Shaping a minibinder against a MerR family regulator

An isoleucine stands midway along one helix of the target, a MerR family transcriptional regulator from Pseudomonadota, with other greasy side chains around it and charged ones at the margins. A helical minibinder of 65 residues was modelled against this patch. None of these binders was made or assayed, and every structure and binding effect is a prediction.

Target sequence: MIEGNPQPLAIASKVLAPDTLSALRRHPYHLVGWRIADRWAFDQPERLRALEAEGEILVLIRLLEQQQIEHEALLDSVEEQRAGMSPTEVLFQRGIELRL

Starting binder: MSYKERNEELFRELEEMREEVEDEHIKRNVRKLIKYLRKIAKKDPERTPRYAKLAIKIVKLLINS

This is the structural model for those sequences.
């Protein structure tokens, strides 16, 4: 990790319980999923806490689903990204809901 | 097979997995998960199999870790 860049799960670690974070650090989660967790923790910390309170595995399910959707969309959009479209624009153009 | 029947089969699979889990923390969370999925199944039975299949996948990963 380069000093000065946000480390993956840095924001999520301030919101989610340690057991949840431990599971997220392992496969099948990867950088796309960790960025999603940080995004939800930054944008919707109360919503993320509420989901975890309902069940820690529920967070894992929702995050794994979102990771699959966003990762596949980004892999399928190399040409759009090469043309200058940001990852966020790609997801939005494909109608992918980013909020929890 | 109806969505109701498919969902019940998936919930049975989760119940069987829960019974086999030795870790009490995982067992408790799987119980919460099944309760949540049954609530979804009442309101949206057509979308529930997707969540239930993901649930099974995650529980298997947690058991095998």
């Amino acid at each position: 990790m380069i000093e000065g860049n946000p480390q993956p799960l840095a924001i999520a670690s301030k919101v989610l319980a340690p057991d949840t974070l431990s599971a997220l650090r392992r496969h099948p989660y990867h950088l796309v999923g960790w960025r999603i967790a940080d995004r939800w923790a930054f944008d919707q910390p109360e919503r993320l806490r509420a989901l975890e309170a309902e069940g820690e595995i529920l967070v894992l399910i929702r995050l794994l689903e979102q990771q699959q959707i966003e990762h596949e969309a980004l892999l399928d959009s190399v040409e759009e990204q090469r043309a200058g479209m940001s990852p966020t624009e790609v997801l939005f153009q494909r109608g992918i809901e980013l909020r929890l | 097979m109806s969505y109701k029947e498919r969902n019940e089969e998936l919930f049975r699979e989760l119940e069987e997995m829960r019974e086999e889990v030795e870790d009490e923390h995982i067992k408790r969370n799987v119980r919460k998960l099944i309760k949540y999925l049954r609530k979804i199944a009442k309101k949206d039975p057509e979308r529930t199999p997707r969540y239930a299949k993901l649930a099974i996948k995650i529980v298997k990963l947690l058991i095998n870790s």

That isoleucine is the target's Ile61. In the starting model, the binder's second and third helices covered it and the neighboring Ile57, Leu58, Leu60 and Leu64. Each variant was built on, and compared with, the best design so far, called the incumbent.

Variant 1. A55M lengthened the binder's Ala55, a third-helix residue resting on the target's Ile61. Computed binding hardly moved, and the incumbent stayed. Methionine still lay against Ile61, but gains elsewhere came with the loss of a hydrogen bond from the binder's Asn29 and a salt bridge from its Arg50, suggesting an even trade.

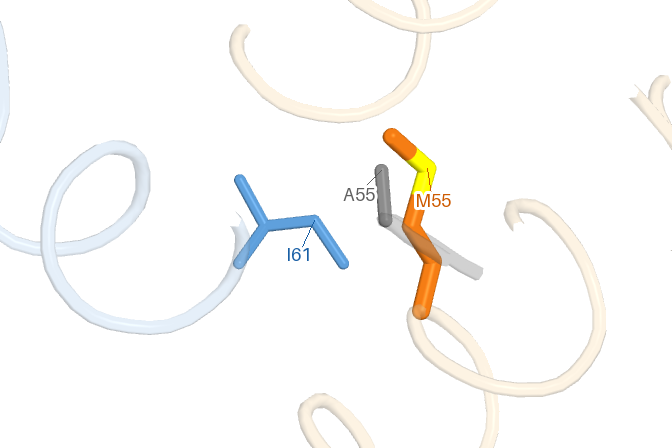
A55M beside the target's Ile61, with the old side chain in gray, the new one in orange and target residues in blue. Throughout, dashed lines are the polar contacts of just the one model drawn; some don't hold up in repeat predictions, and the text doesn't count them.

Variant 2. K57M replaced the binder's Lys57, also on the third helix, which only grazed the target's Leu64 and Gln68. The modelled interface improved, making this the incumbent. Met57 settled against Leu64, although the binder's Tyr36 left the target's Glu54. An uncharged, flexible chain probably made a better neighbor for leucine than lysine did.

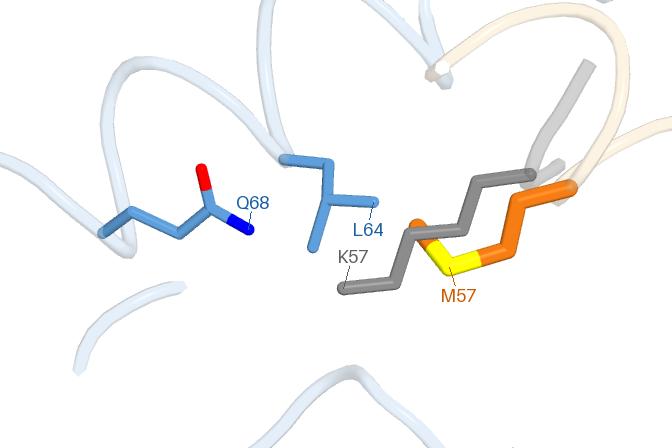
K57M with the target's Leu64 and Gln68.

Variant 3. S65Q altered the binder's last residue, Ser65, then in faint contact with Arg26 on a target loop. The variant ranked about level and was set aside. Glutamine both hydrogen-bonded to Arg26 and leaned on it, but contacts at an exposed chain end may be worth little.

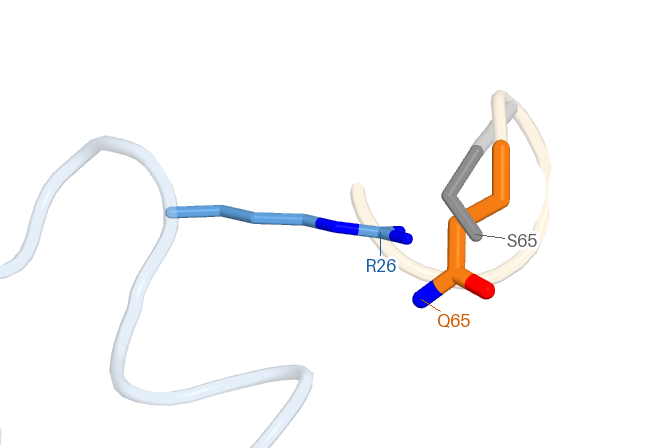
S65Q with the target's Arg26.

Variant 4. V30K and K32N came together on the binder's second helix, where Val30 skimmed the target's Ile57 and Lys32 skimmed Ala53, Glu54 and Gly55. The pair was expected to hurt binding and was dropped. No reliable pose emerged. A charge near Ile57 or asparagine's poor fit in helices could have been responsible, but neither mutation was isolated.

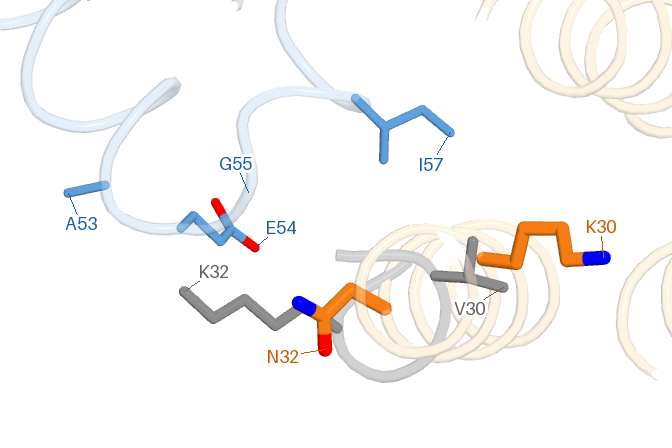
V30K and K32N with the target's Ala53, Glu54, Gly55 and Ile57.

Variant 5. R50M and L61F changed both ends of the binder's third helix. Arg50 had formed a salt bridge with the target's Glu65, while Leu61 lay on the target's Pro28. Computed binding fell steeply, and the incumbent held. The binder could not be placed with confidence, leaving open whether the lost charge, the bulky ring or both were at fault.

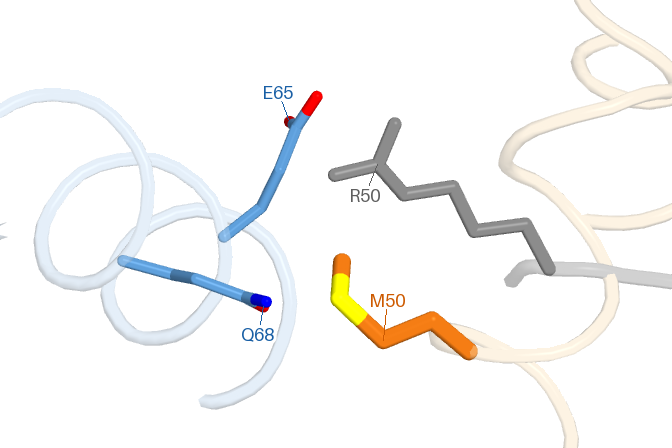
R50M with the target's Glu65 and Gln68.

Variant 6. R50M alone removed the same binder arginine from its pairing with the target's Glu65. It ranked lower and was discarded. Methionine scarcely reached Glu65, and the binder's Leu61 slipped off the target's Pro28. A neutral chain presumably suited this acidic edge less well. The milder drop suggested that L61F had added harm in the double mutant.

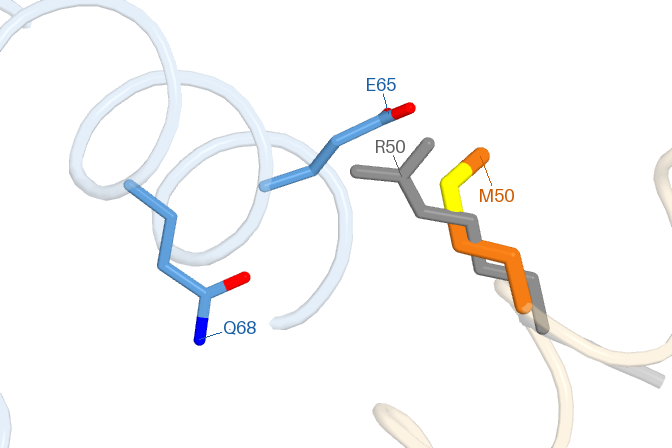
R50M with the target's Glu65 and Gln68.

Variant 7. N29Y put a ring in place of the binder's Asn29, a second-helix residue that hydrogen-bonded to the backbone of the target's Glu56 and touched Ile57. The mutation was predicted to weaken binding severely and was rejected. The model gave no trustworthy arrangement of the pair. Tyrosine was probably too bulky and rigid to replace an amide so near the target's backbone.

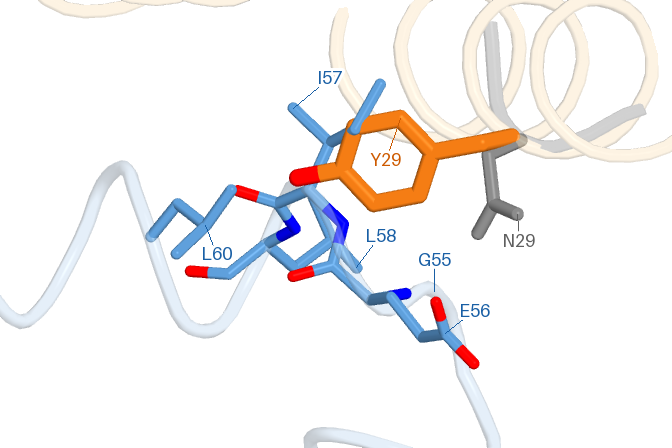
N29Y laid onto the earlier design's pose, with the target's Gly55, Glu56, Ile57, Leu58 and Leu60.

Variant 8. A55T gave the binder's Ala55, still against the target's Ile61, a small branched side chain. No real change in binding was predicted, so alanine stayed. Threonine only brushed Ile61. The binder's Met57 and Ile58 reached the target's Pro28 and Tyr29, respectively, while the binder's Arg50 lost its salt bridge and its Leu54 left Ile61, shifts that apparently cancelled.

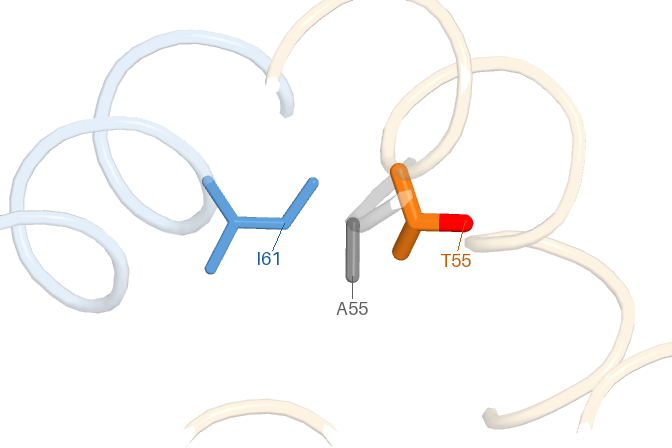
A55T with the target's Ile61.

Variant 9. A55L tried leucine for the same binder alanine on the target's Ile61. The modelled interface deteriorated, and the mutation went no further. Despite its size, leucine made little contact with Ile61, and the binder's Asn29 lost its bond to the target's Glu56 backbone. The extra bulk may have nudged the helices out of position.

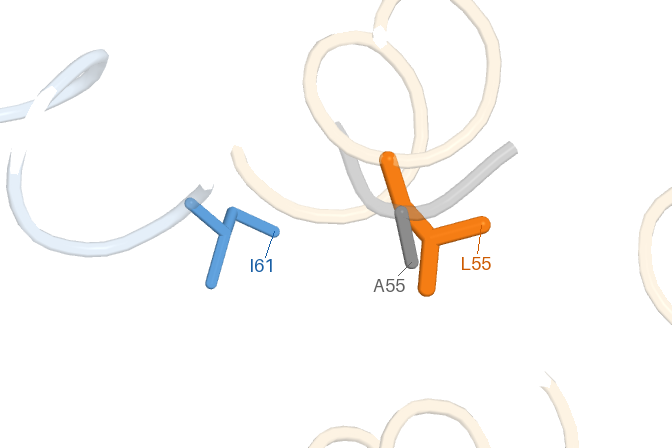
A55L with the target's Ile61.

Variant 10. L61M swapped the binder's Leu61, which sat on the target's Pro28, for an unbranched chain. Computed binding went up, and the variant became the incumbent. Met61 gave up that packing and formed a backbone hydrogen bond with the target's Arg26. Since the bond needs no particular side chain, methionine's flexibility may have helped the helix end settle against the loop.

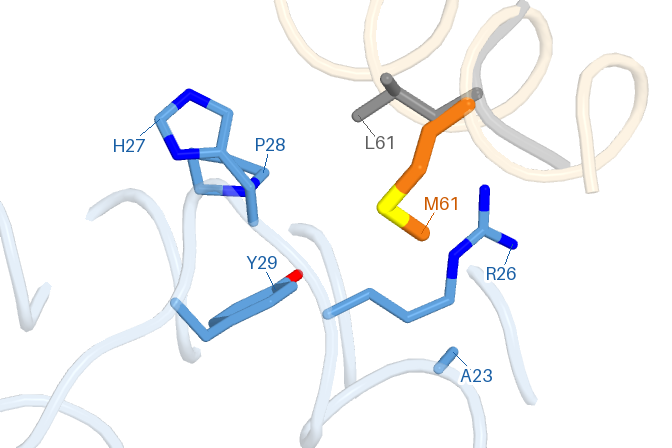
L61M with the target's Ala23, Arg26, His27, Pro28 and Tyr29.

Variant 11. L62D introduced an acid at the binder's Leu62, a third-helix residue pressed against the target's Ile57. The design ranked far lower and was abandoned. It yielded no dependable pose. Aspartate likely removed a hydrophobic contact while forcing a charge against a surface unable to compensate for lost water.

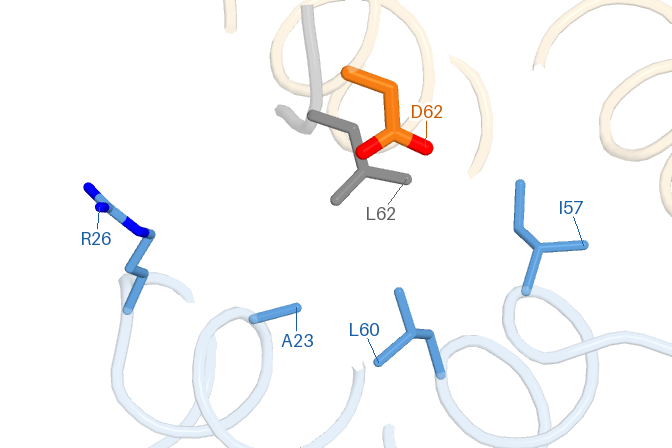
L62D with the target's Ala23, Arg26, Ile57 and Leu60.

Variant 12. A55M returned on the current incumbent, whose Ala55 now had only marginal contact with the target's Ile61. This time it was expected to hurt, and alanine remained. Methionine did reach Ile61, but the binder's His25 and Asn29 lost hydrogen bonds to the target's Asp19 and Glu56 backbone, respectively. Filling one gap seemed to cost contacts farther away.

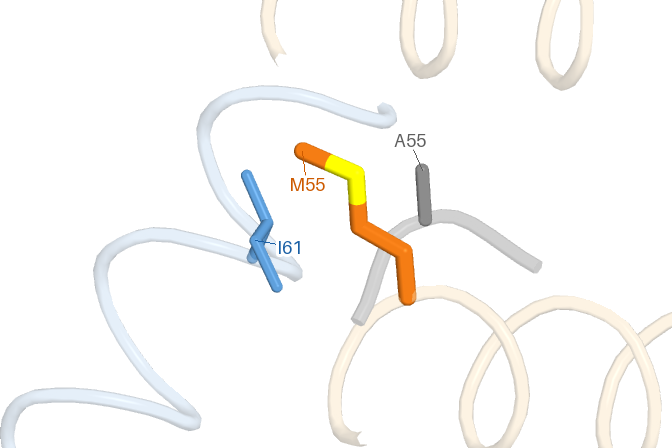
A55M with the target's Ile61.

Variant 13. I58L moved the branch point of the binder's Ile58, nestled from the third helix among the target's Ile57, Leu60 and Leu64. Computed binding was essentially unchanged, as was the incumbent. Leucine kept Ile57 and Leu60 and traded Leu64 for Ile61, while the binder's His25 lost the target's Asp19. This greasy patch appeared to accept either shape.

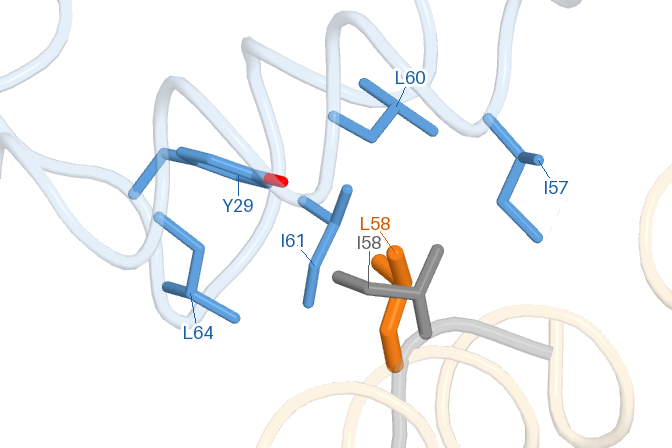
I58L with the target's Tyr29, Ile57, Leu60, Ile61 and Leu64.

Variant 14. Y51N shrank the binder's Tyr51, a third-helix residue that spread over the target's Ile61, Arg62 and Glu65 and hydrogen-bonded to the last. It was predicted to strengthen binding and took over as incumbent. Asparagine kept the Glu65 bond. The binder's Asn29 and Lys32 gained bonds to the target's backbone and its Tyr36 reached Ile61, though its His25 and Leu54 lost contacts. Removing the ring perhaps let the second helix sit closer.

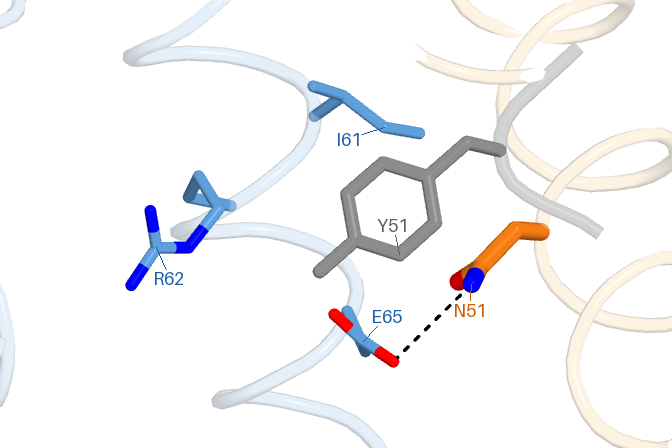
Y51N with the target's Ile61, Arg62 and Glu65.

Variant 15. P49T and S65Q were combined. The binder's Pro49, early in the third helix, had no lasting target contact, and its Ser65 just grazed the target's Arg26. The pair ranked higher, and both were carried forward. Thr49 stayed clear of the target, while Gln65 made a backbone hydrogen bond with Arg26. The binder's Asn51 and Ala55 closed on the target's Ile61, but the previous gains at its Asn29, Lys32 and Tyr36 vanished. S65Q alone had been neutral on an older incumbent, so neither mutation could take sole credit.

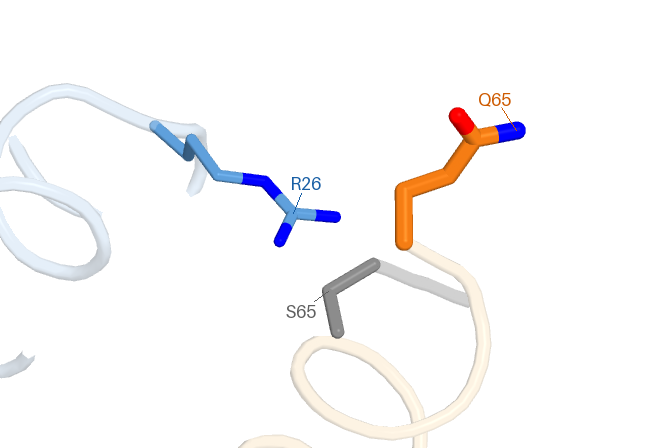
S65Q with the target's Arg26.

Variant 16. N29Q added a methylene to the binder's Asn29, still bonded to the target's Glu56 backbone and touching Ile57. Computed binding rose, giving a new incumbent. Glutamine preserved both contacts and also lay against Glu56. The binder's His25 regained the target's Asp19, while its Leu33 left Ile61. Unlike tyrosine, the longer amide probably added reach without sacrificing the hydrogen bond.

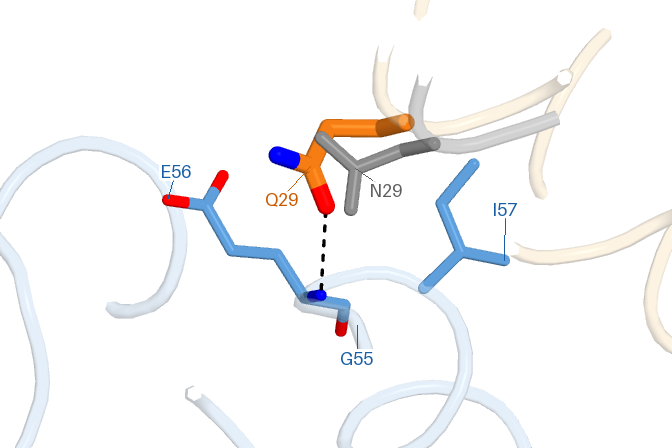
N29Q with the target's Gly55, Glu56 and Ile57.

Variant 17. V30I enlarged the binder's Val30, at the fringe of the target's Ile57. The modelled interface was neither better nor worse, and valine stayed. Isoleucine remained just as peripheral, so the extra carbon apparently found little to cover.

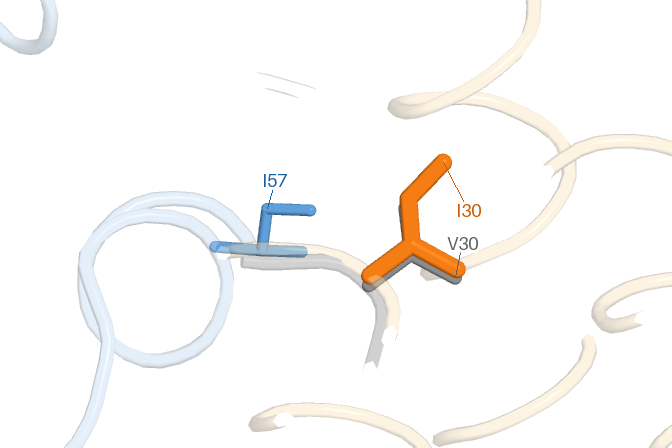
V30I with the target's Ile57.

The best design was variant 16, carrying N29Q, P49T, Y51N, K57M, L61M and S65Q. It ranked far above the start, with a confidently predicted interface.

Final binder: MSYKERNEELFRELEEMREEVEDEHIKRQVRKLIKYLRKIAKKDPERTTRNAKLAIMIVKMLINQ

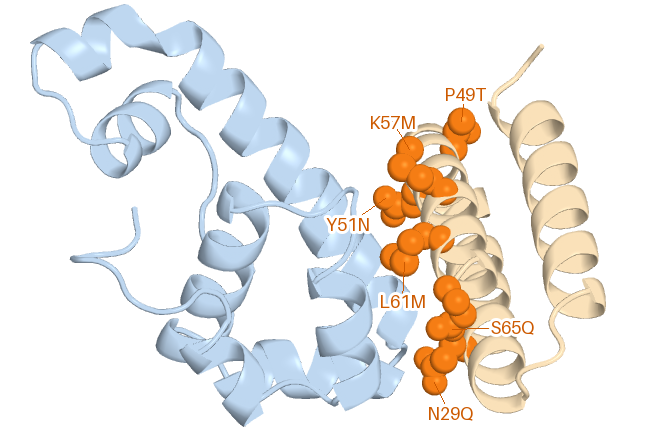
The final complex, with the target in pale blue, the binder in pale orange and side chains that differ from the start as orange spheres.

The predictions favored hydrophobic cover for the target's Ile57, Leu58, Leu60, Ile61 and Leu64, supplied in the final model chiefly by the binder's Leu33, Tyr36, Leu54, Ala55, Ile58 and Leu62. Binder position 58 accepted leucine as well as isoleucine, and 55 was best left small. Methionine was preferred to lysine at binder position 57, although its packing on Leu64 did not persist, and to leucine at 61, beside the target's Arg26.

Around that core, the models favored polar partners: the binder's His25 for the target's Asp19 and Glu56, and a glutamine at binder position 29 for the Glu56 backbone. Near the target's Glu65, they preferred asparagine to tyrosine at binder position 51 and arginine to methionine at 50. The final salt bridge to Glu65, however, came from the binder's Arg47, which also sat near the like-charged Arg62 of the target.

The clearest things to avoid in the binder, by these predictions, were an acid at position 62, an aromatic ring at 29, a large side chain at 55, and methionine at 50, especially together with phenylalanine at 61.